A protein surface that mixes basic side chains with hydrophobic ones poses a double problem: a binder must cover the nonpolar atoms without stripping water from charges it cannot satisfy. The site considered here, on a ribosome-associated protein from the Terrabacteria group, is such a surface, and the binder is an antibody Fv. Every structure and binding verdict below comes from computation rather than experiment.

The target sequence is: MDNKILIKNEIRLDQFLKWCRVATTGGQSKYYILNNMVRVNKISENRRSRKLKNGDLVDIENIGSFLVVSRTEDL

The starting antibody is: VH: EVQLVQSGAEVKKPGSSVKVSCKASGGSFRNSGISWVRQAPGQGLEWMGGIFTLVGQINYAQKFQGRVTITADESTSTAYMELSSLRSEDTAVYYCAREEYTDDEFITGFMSWGQGTLVTVSS VL: NFMLTQPHSVSESPGKTVTISCTRSSGSIGFNPVYWYQQRPGSAPTTVIYRNTERPSGVPDRFSGSIDSSSNSASLTISGLKTEDEADYYCQSFDPSSFVNVFGGGTKLTVL

Predicted structure:
Amino acid sequence: MDNKILIKNEIRLDQFLKWCRVATTGGQSKYYILNNMVRVNKISENRRSRKLKNGDLVDIENIGSFLVVSRTEDL
Amino acid sequence: EVQLVQSGAEVKKPGSSVKVSCKASGGSFRNSGISWVRQAPGQGLEWMGGIFTLVGQINYAQKFQGRVTITADESTSTAYMELSSLRSEDTAVYYCAREEYTDDEFITGFMSWGQGTLVTVSS
Amino acid sequence: NFMLTQPHSVSESPGKTVTISCTRSSGSIGFNPVYWYQQRPGSAPTTVIYRNTERPSGVPDRFSGSIDSSSNSASLTISGLKTEDEADYYCQSFDPSSFVNVFGGGTKLTVL
């Protein structure tokens, strides 16, 4: 399943997990990322500060897949 | 503090559409999630969908996908829900509800509710 | 996708304490904050507990919320029951896997 998540510009991976409501706190976001539960474009990602861009696919273990959609025009 | 005021009750024929408005005051509309929740007579609360107004992100419950359209107008601080192809089973009170987004935490609950809009679908 | 299950009804006498449960079917109750809403007949819901345990301004301190990982449930506890507490109560949480808000089925509280 593919949940499209709109972002305004670029967003850090840790902020994205809160934005899509997978994490409710920064600590929970950190937990997912540092425990190898997150993939970006099918590759494990452990950097909380990984910047996401339009077209990136973020997979979170046991939760789902989220397609990043960037609107670089005025919102 | 945030007040949500909805449009008035409506009586509709099967097969028609209804559009309910929800005007917000007191607080930032831009940082709002506005959801629509309905309640059929004697039944519980049922989430229909919602919009995050900052980026225009819209999500619908699968049950309503294809029949519901949610929009927002930032200039008037008003969200809208339109439900098409109405059936008698769509008779319900329709609530708008607001959740707020903060830079540090998402708040996923509905902290403010509109007064409700009764939509009656009868032939 | 998870479900939230509540008892259909509970009843208790004025001055006593009642607990309304909200059990999550899959995934940990602690993963997503639980909210509680009170709905009196003919009225819109109002929030009595947010983020599992917090009370909004104006909600009496006899309302409390908790979560219990061993039973995978949230609870709304109302002590010192008053006749004005007679209402329907709903729990709610967000399910990020399908990006939906999930409500419990509701509990009718009768104060005898």
């Amino acid at each position: 399943m593919d949940n499209k998540i709109l972002i305004k510009n670029e967003i850090r991976l840790d902020q994205f997990l809160k934005w899509c409501r997978v994490a409710t706190t920064g600590g929970q976001s950190k937990y997912y990322i540092l425990n190898n539960m997150v993939r970006v474009n099918k590759i494990s990602e452990n950097r909380r500060s990984r910047k996401l861009k339009n077209g990136d696919l973020v997979d979170i273990e046991n939760i789902g897949s989220f397609l990043v959609v960037s609107r670089t025009e005025d919102l | 503090e945030v007040q949500l005021v909805q449009s008035g009750a409506e009586v509709k024929k099967p097969g028609s559409s209804v559009k309910v408005s929800c005007k917000a005051s007191g607080g930032s509309f831009r940082n709002s999630g506005i959801s629509w929740v309905r309640q059929a007579p004697g039944q519980g609360l049922e989430w229909m969908g919602g919009i995050f107004t900052l980026v225009g992100q819209i999500n619908y419950a699968q049950k309503f996908q294809g029949r519901v359209t949610i929009t927002a107008d930032e200039s008037t601080s008003t969200a809208y829900m339109e439900l098409s192809s109405l059936r008698s089973e769509d008779t319900a009170v329709y609530y708008c509800a607001r959740e707020e987004y903060t830079d540090d935490e998402f708040i996923t609950g509905f902290m403010s509710w509109g007064q409700g809009t009764l939509v009656t679908v009868s032939s | 996708n998870f479900m939230l299950t509540q008892p259909h009804s509970v009843s208790e006498s004025p001055g006593k304490t009642v607990t309304i449960s909200c059990t999550r079917s899959s995934g940990s109750i602690g993963f997503n904050p639980v909210y509680w809403y009170q709905q009196r007949p003919g009225s819109a819901p109002t929030t009595v507990i947010y983020r599992n345990t917090e009370r909004p301004s104006g909600v009496p301190d006899r309302f409390s919320g908790s979560i219990d990982s061993s039973s995978n449930s949230a609870s709304l506890t109302i002590s010192g029951l008053k006749t004005e507490d007679e209402a329907d109560y709903y729990c709610q949480s967000f399910d990020p896997s399908s990006f939906v808000n999930v409500f419990g089925g509701g509990t009718k509280l009768t104060v005898l």

Residues are numbered sequentially along each chain. Antibody residues are marked heavy or light, and all others belong to the target. Each trial is compared with the parent sequence, the best design so far.

Trial 1 changes P to D at light position 33, and I'd call it a clear loser for predicted binding, by a wide margin. Light P33 rests against target T24. The variant cannot be placed reliably on the target, so the cause is uncertain, but this parent may be sensitive to losing a rigid ring or gaining a charge here. The edit is dropped.

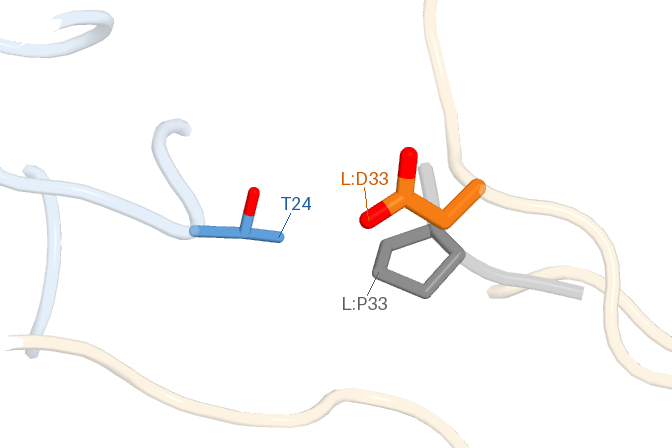
P to D at light position 33 beside target T24, with the old side chain gray, the new one orange and the target blue. Throughout, dashed lines are the polar contacts of just the one model drawn; only those that persist from model to model count as bonds in the text.

When you change F to I at heavy position 106 in trial 2, predicted affinity holds about level. Both side chains lie against target K18 and W19, which suggests that a branched hydrocarbon serves as well as an aromatic ring here. The parent sequence keeps F.

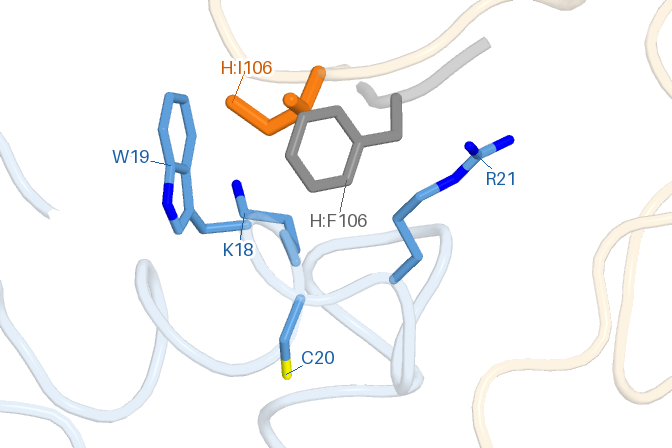
F to I at heavy position 106, with target K18, W19, C20 and R21.

Trial 3 changes P to M at light position 96, and according to the prediction, the variant binds far worse than the parent sequence. Light P96 sits against the hydrophobic V22 and I63 of the target, whereas the variant has no dependable binding geometry. Methionine is also nonpolar, so proline's compact shape or its restraint of CDR-L3 probably matters. Proline stays.

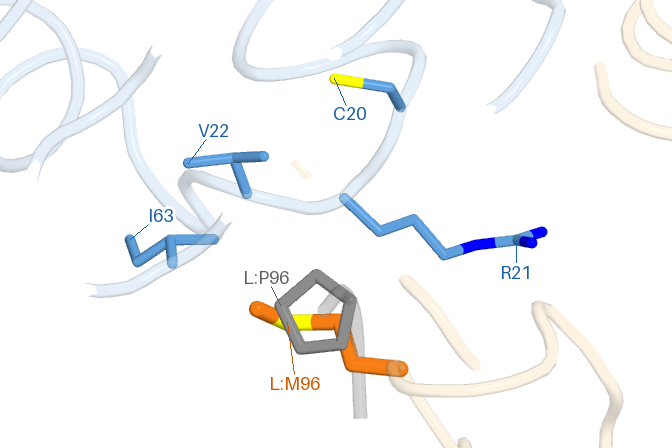
P to M at light position 96, with target C20, R21, V22 and I63.

In the trial 4 variant, F to E at light position 94, the modelled interaction is greatly weakened. Light F94 lies against target R21. An acid might seem a natural partner for arginine, yet no convincing complex emerges. Arginine also offers a flat face and a hydrocarbon stem, which a ring may cover better than a carboxylate can. The edit is discarded.

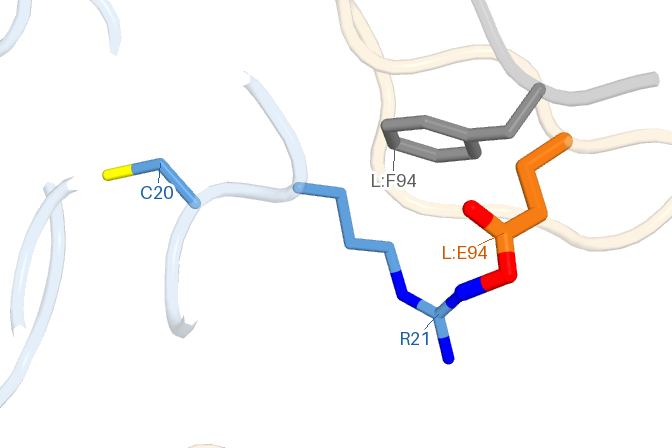
F to E at light position 94, with target C20 and R21.

Trial 5 changes N to Q at light position 32, which I'd call a winner for predicted binding. Light N32 only grazes target R21, while light Q32 hydrogen-bonds to the backbone of R21 and V22. The extra methylene plausibly brings the same amide within reach. Although heavy F106 loses its contact with W19, the variant becomes the parent sequence.

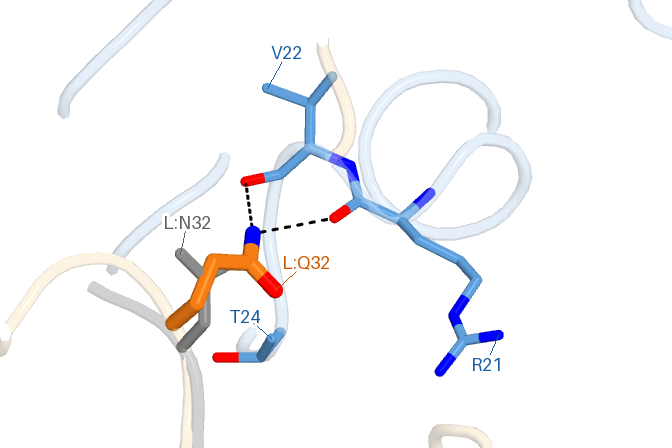
N to Q at light position 32, with target R21, V22 and T24.

When you change V to D at heavy position 55 in trial 6, predicted affinity falls sharply. Heavy V55 nestles against target L6, K8 and W19, and its backbone hydrogen-bonds to R71. The variant's placement is unresolved. Despite the basic neighbors, a short carboxylate probably loses too much hydration beside leucine and tryptophan. Valine stays.

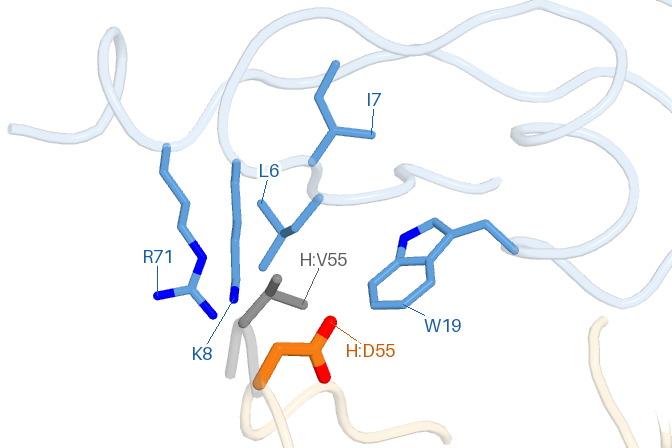
V to D at heavy position 55, with target L6, I7, K8, W19 and R71.

Trial 7 combines Y to W at heavy position 101 with F to I at light position 94, and the variant is predicted to bind far worse. In the parent sequence, heavy Y101 meets target W19 and light F94 meets R21. The variant yields no trustworthy arrangement. Added bulk at the first position or a missing ring at the second could be responsible, and neither edit is kept.

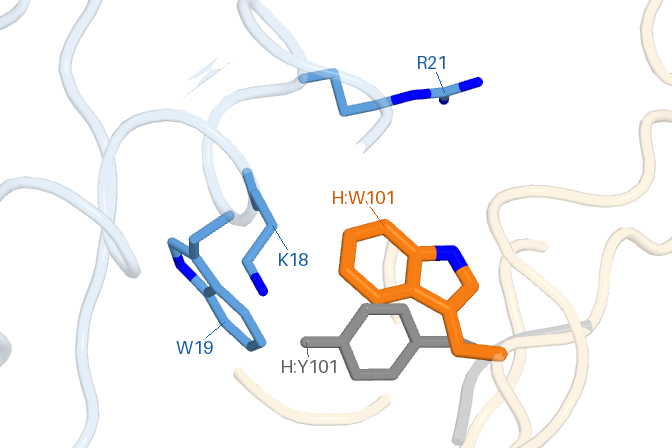
Y to W at heavy position 101, with the variant laid onto the earlier design's pose beside target K18, W19 and R21.

In the trial 8 variant, Q to Y at heavy position 57, the computed interaction is much weaker. Heavy Q57 hydrogen-bonds to the backbone of target K4 and L6 while touching I5 and L6. With tyrosine, the model settles on no clear complex. An amide has a separate donor and acceptor suited to a strand's backbone, a pattern that a bulky phenol probably cannot reproduce. Glutamine stays.

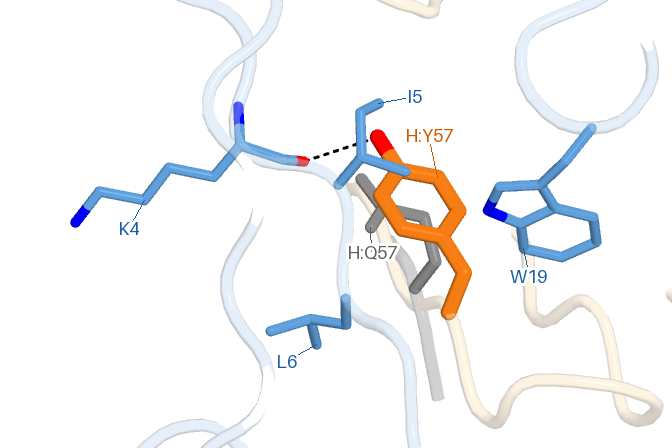
Q to Y at heavy position 57, with target K4, I5, L6 and W19.

Trial 9 changes E to D at heavy position 99, and I'd call it a big loser for predicted binding. Heavy E99 forms a salt bridge with target R21, but heavy D99 makes no lasting contact. The charge is unchanged, so the likely problem is reach, aspartate being one methylene shorter. The parent sequence keeps E.

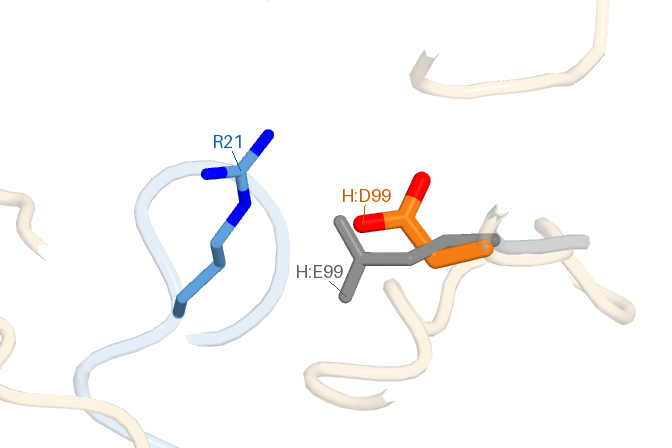
E to D at heavy position 99, with target R21.

When you change I to T at heavy position 107 in trial 10, expected affinity falls. Heavy I107 presses against target R21, a contact that the smaller, more polar threonine does not sustain. Neighboring heavy T108 comes into contact with R21 instead, apparently without replacing the lost nonpolar cover. Isoleucine stays.

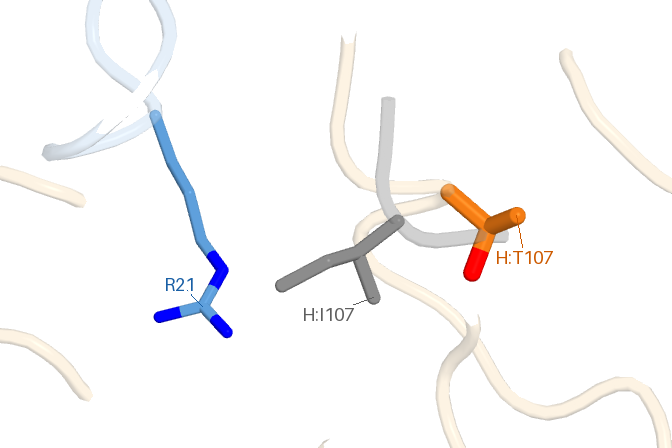
I to T at heavy position 107, with target R21.

Trial 11 changes N to R at heavy position 31, and according to the prediction, binding is about the same. Neither side chain engages the target consistently, which may explain why added length and charge matter so little. The edit is not carried forward.

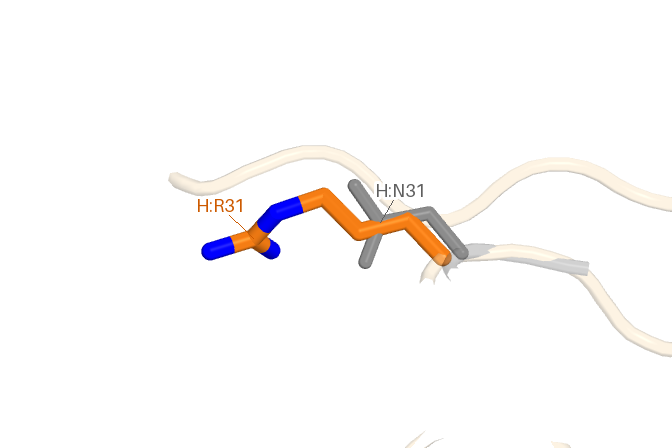
N to R at heavy position 31, with no target residue close enough to draw.

In the trial 12 variant, R to T at light position 51, the modelled interaction is weakened. Light R51 merely brushes target T25, and threonine has no persistent contact. So faint a contact does not readily explain the loss. Arginine stays.

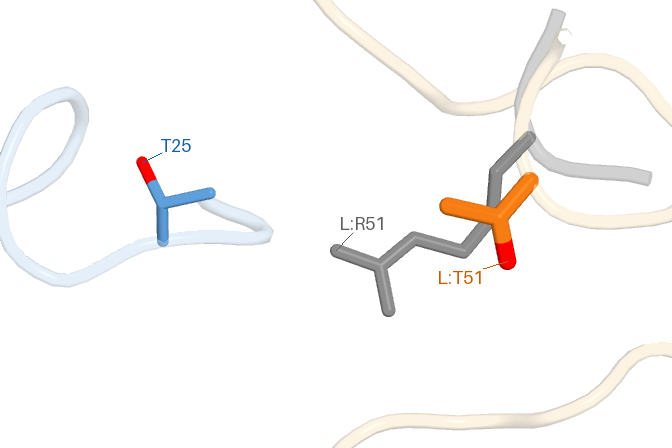
R to T at light position 51, with target T25.

Trial 13 changes F to L at light position 99, an edit I'd call a winner for predicted binding. Light F99 contacts target I5, C20 and R21, whereas light L99 lies against N3 and I5. The smaller, branched side chain may fit this strand more comfortably while staying hydrophobic. Light L99 joins light Q32 in the parent sequence.

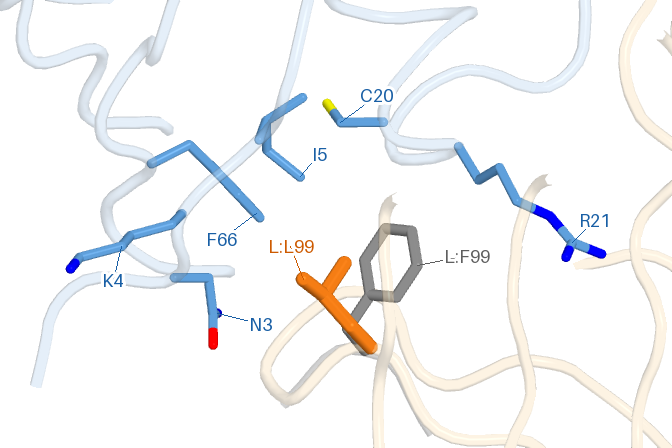
F to L at light position 99, with target N3, K4, I5, C20, R21 and F66.

When you change F to Q at light position 94 in trial 14, predicted affinity drops steeply. The ring that covered target R21 is gone, and the variant cannot be positioned with confidence. Glutamine is neutral, so charge alone is unlikely to explain the earlier glutamate result. A need for an aromatic face fits both, as well as the paired trial containing isoleucine. Phenylalanine stays.

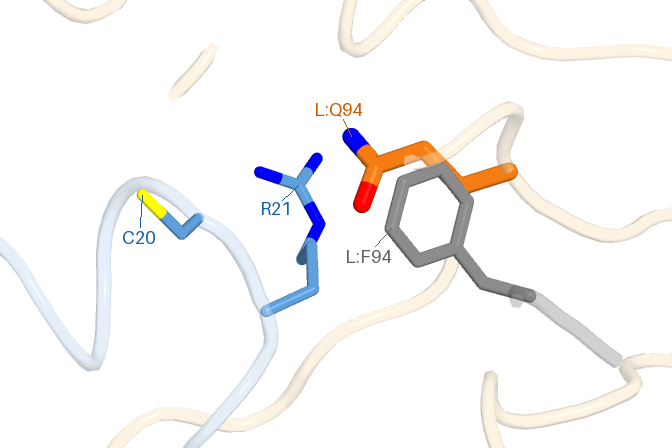
F to Q at light position 94, with target C20 and R21.

Trial 15 combines E to Q at heavy position 105 with P to D at light position 33, and the variant is predicted to bind better than the parent sequence. Heavy E105 has no stable contact, while heavy Q105 just reaches target Q15 and K18. Light D33 rests on T24 as proline did, and light P96 gains contact with R21. These modest changes do not clearly explain the gain, and neither edit can be credited alone. The aspartate that fared so poorly in trial 1 now accompanies light Q32, light L99 and heavy Q105, so its effect appears to depend on context. Both edits are carried forward.

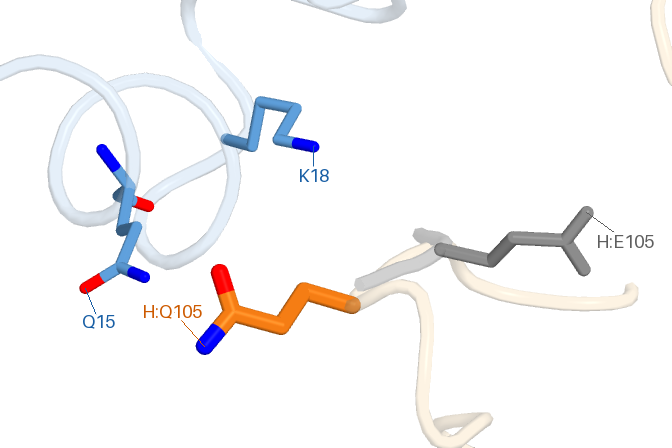
E to Q at heavy position 105, with target Q15 and K18.

In the trial 16 variant, with Y to M at heavy position 101 and I to W at heavy position 107, the computed interaction is roughly preserved. Heavy M101 still touches target W19 but lacks tyrosine's hydrogen bonds to the backbone of K18 and W19. Heavy W107 takes over those bonds, keeps isoleucine's contact with R21 and also leans on W19, so one edit may compensate for the other. Elsewhere, heavy Q105 gains a hydrogen bond to K18 and light Q32 to the R21 backbone, while the backbone of light F31 loses its bond to target Q28. The parent sequence is retained.

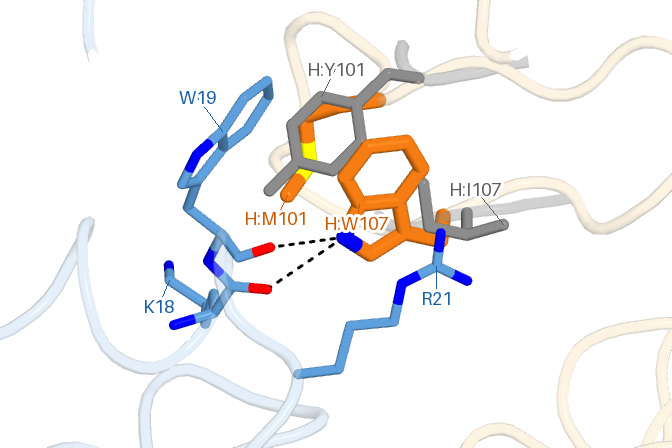
I to W at heavy position 107 and Y to M at heavy position 101, with target K18, W19 and R21.

Trial 17 changes V to E at heavy position 55, and I'd call it a loser for predicted binding. Heavy V55 now contacts target L6, I7 and W19, with its backbone bonded to R71. Heavy E55 lies along L6, K8 and W19 and forms a salt bridge with R71. Light Q32 gains a bond to the R21 backbone, while light P96 loses contact with R21. Glutamate's length may make it less disruptive than aspartate was in an earlier parent, but the salt bridge seems not to repay placing a charge on this hydrophobic patch. Valine stays.

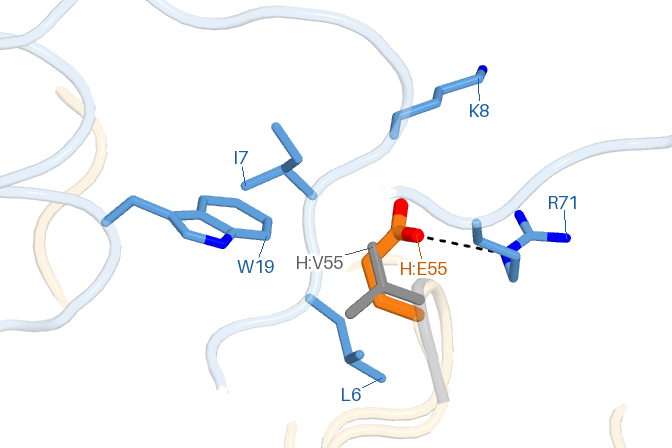
V to E at heavy position 55, with target L6, I7, K8, W19 and R71.

The best design is that of trial 15, which is predicted to bind far better than the start and has a confidently modelled interface. It carries N to Q at light position 32, P to D at light position 33, F to L at light position 99 and E to Q at heavy position 105.

Its sequence is: VH: EVQLVQSGAEVKKPGSSVKVSCKASGGSFRNSGISWVRQAPGQGLEWMGGIFTLVGQINYAQKFQGRVTITADESTSTAYMELSSLRSEDTAVYYCAREEYTDDQFITGFMSWGQGTLVTVSS VL: NFMLTQPHSVSESPGKTVTISCTRSSGSIGFQDVYWYQQRPGSAPTTVIYRNTERPSGVPDRFSGSIDSSSNSASLTISGLKTEDEADYYCQSFDPSSLVNVFGGGTKLTVL

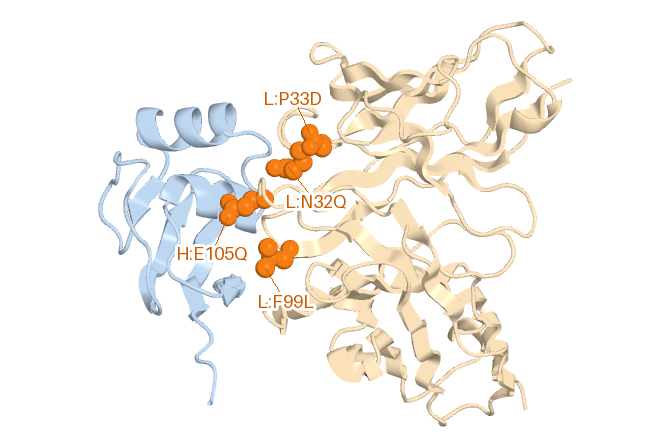
The final complex, with the target pale blue, the binder pale orange and the side chains that differ from the start as orange spheres.

The predictions favor a binder that surrounds target R21 with a long acid at heavy 99, an aromatic ring at light 94, a sizeable nonpolar side chain at heavy 107 and proline at light 96, which also covers V22 and I63. Along the target strand from N3 to I7, they favor leucine at light 99, valine at heavy 55 and a backbone-binding glutamine at heavy 57. The backbone of K18 and W19 takes a hydrogen-bond donor, supplied by heavy Y101 or, in the paired variant, heavy W107. Glutamine is preferred to asparagine at light 32, although its hydrogen bonds do not persist in every model, and light D33 is supported only alongside the other retained edits.

The predictions argue against acids at heavy 55, a shorter acid at heavy 99, polar replacements at light 94, tyrosine at heavy 57, methionine at light 96 and threonine at heavy 107 or light 51. On this surface, a nearby positive charge is not reason enough to give up a nonpolar contact for an acid.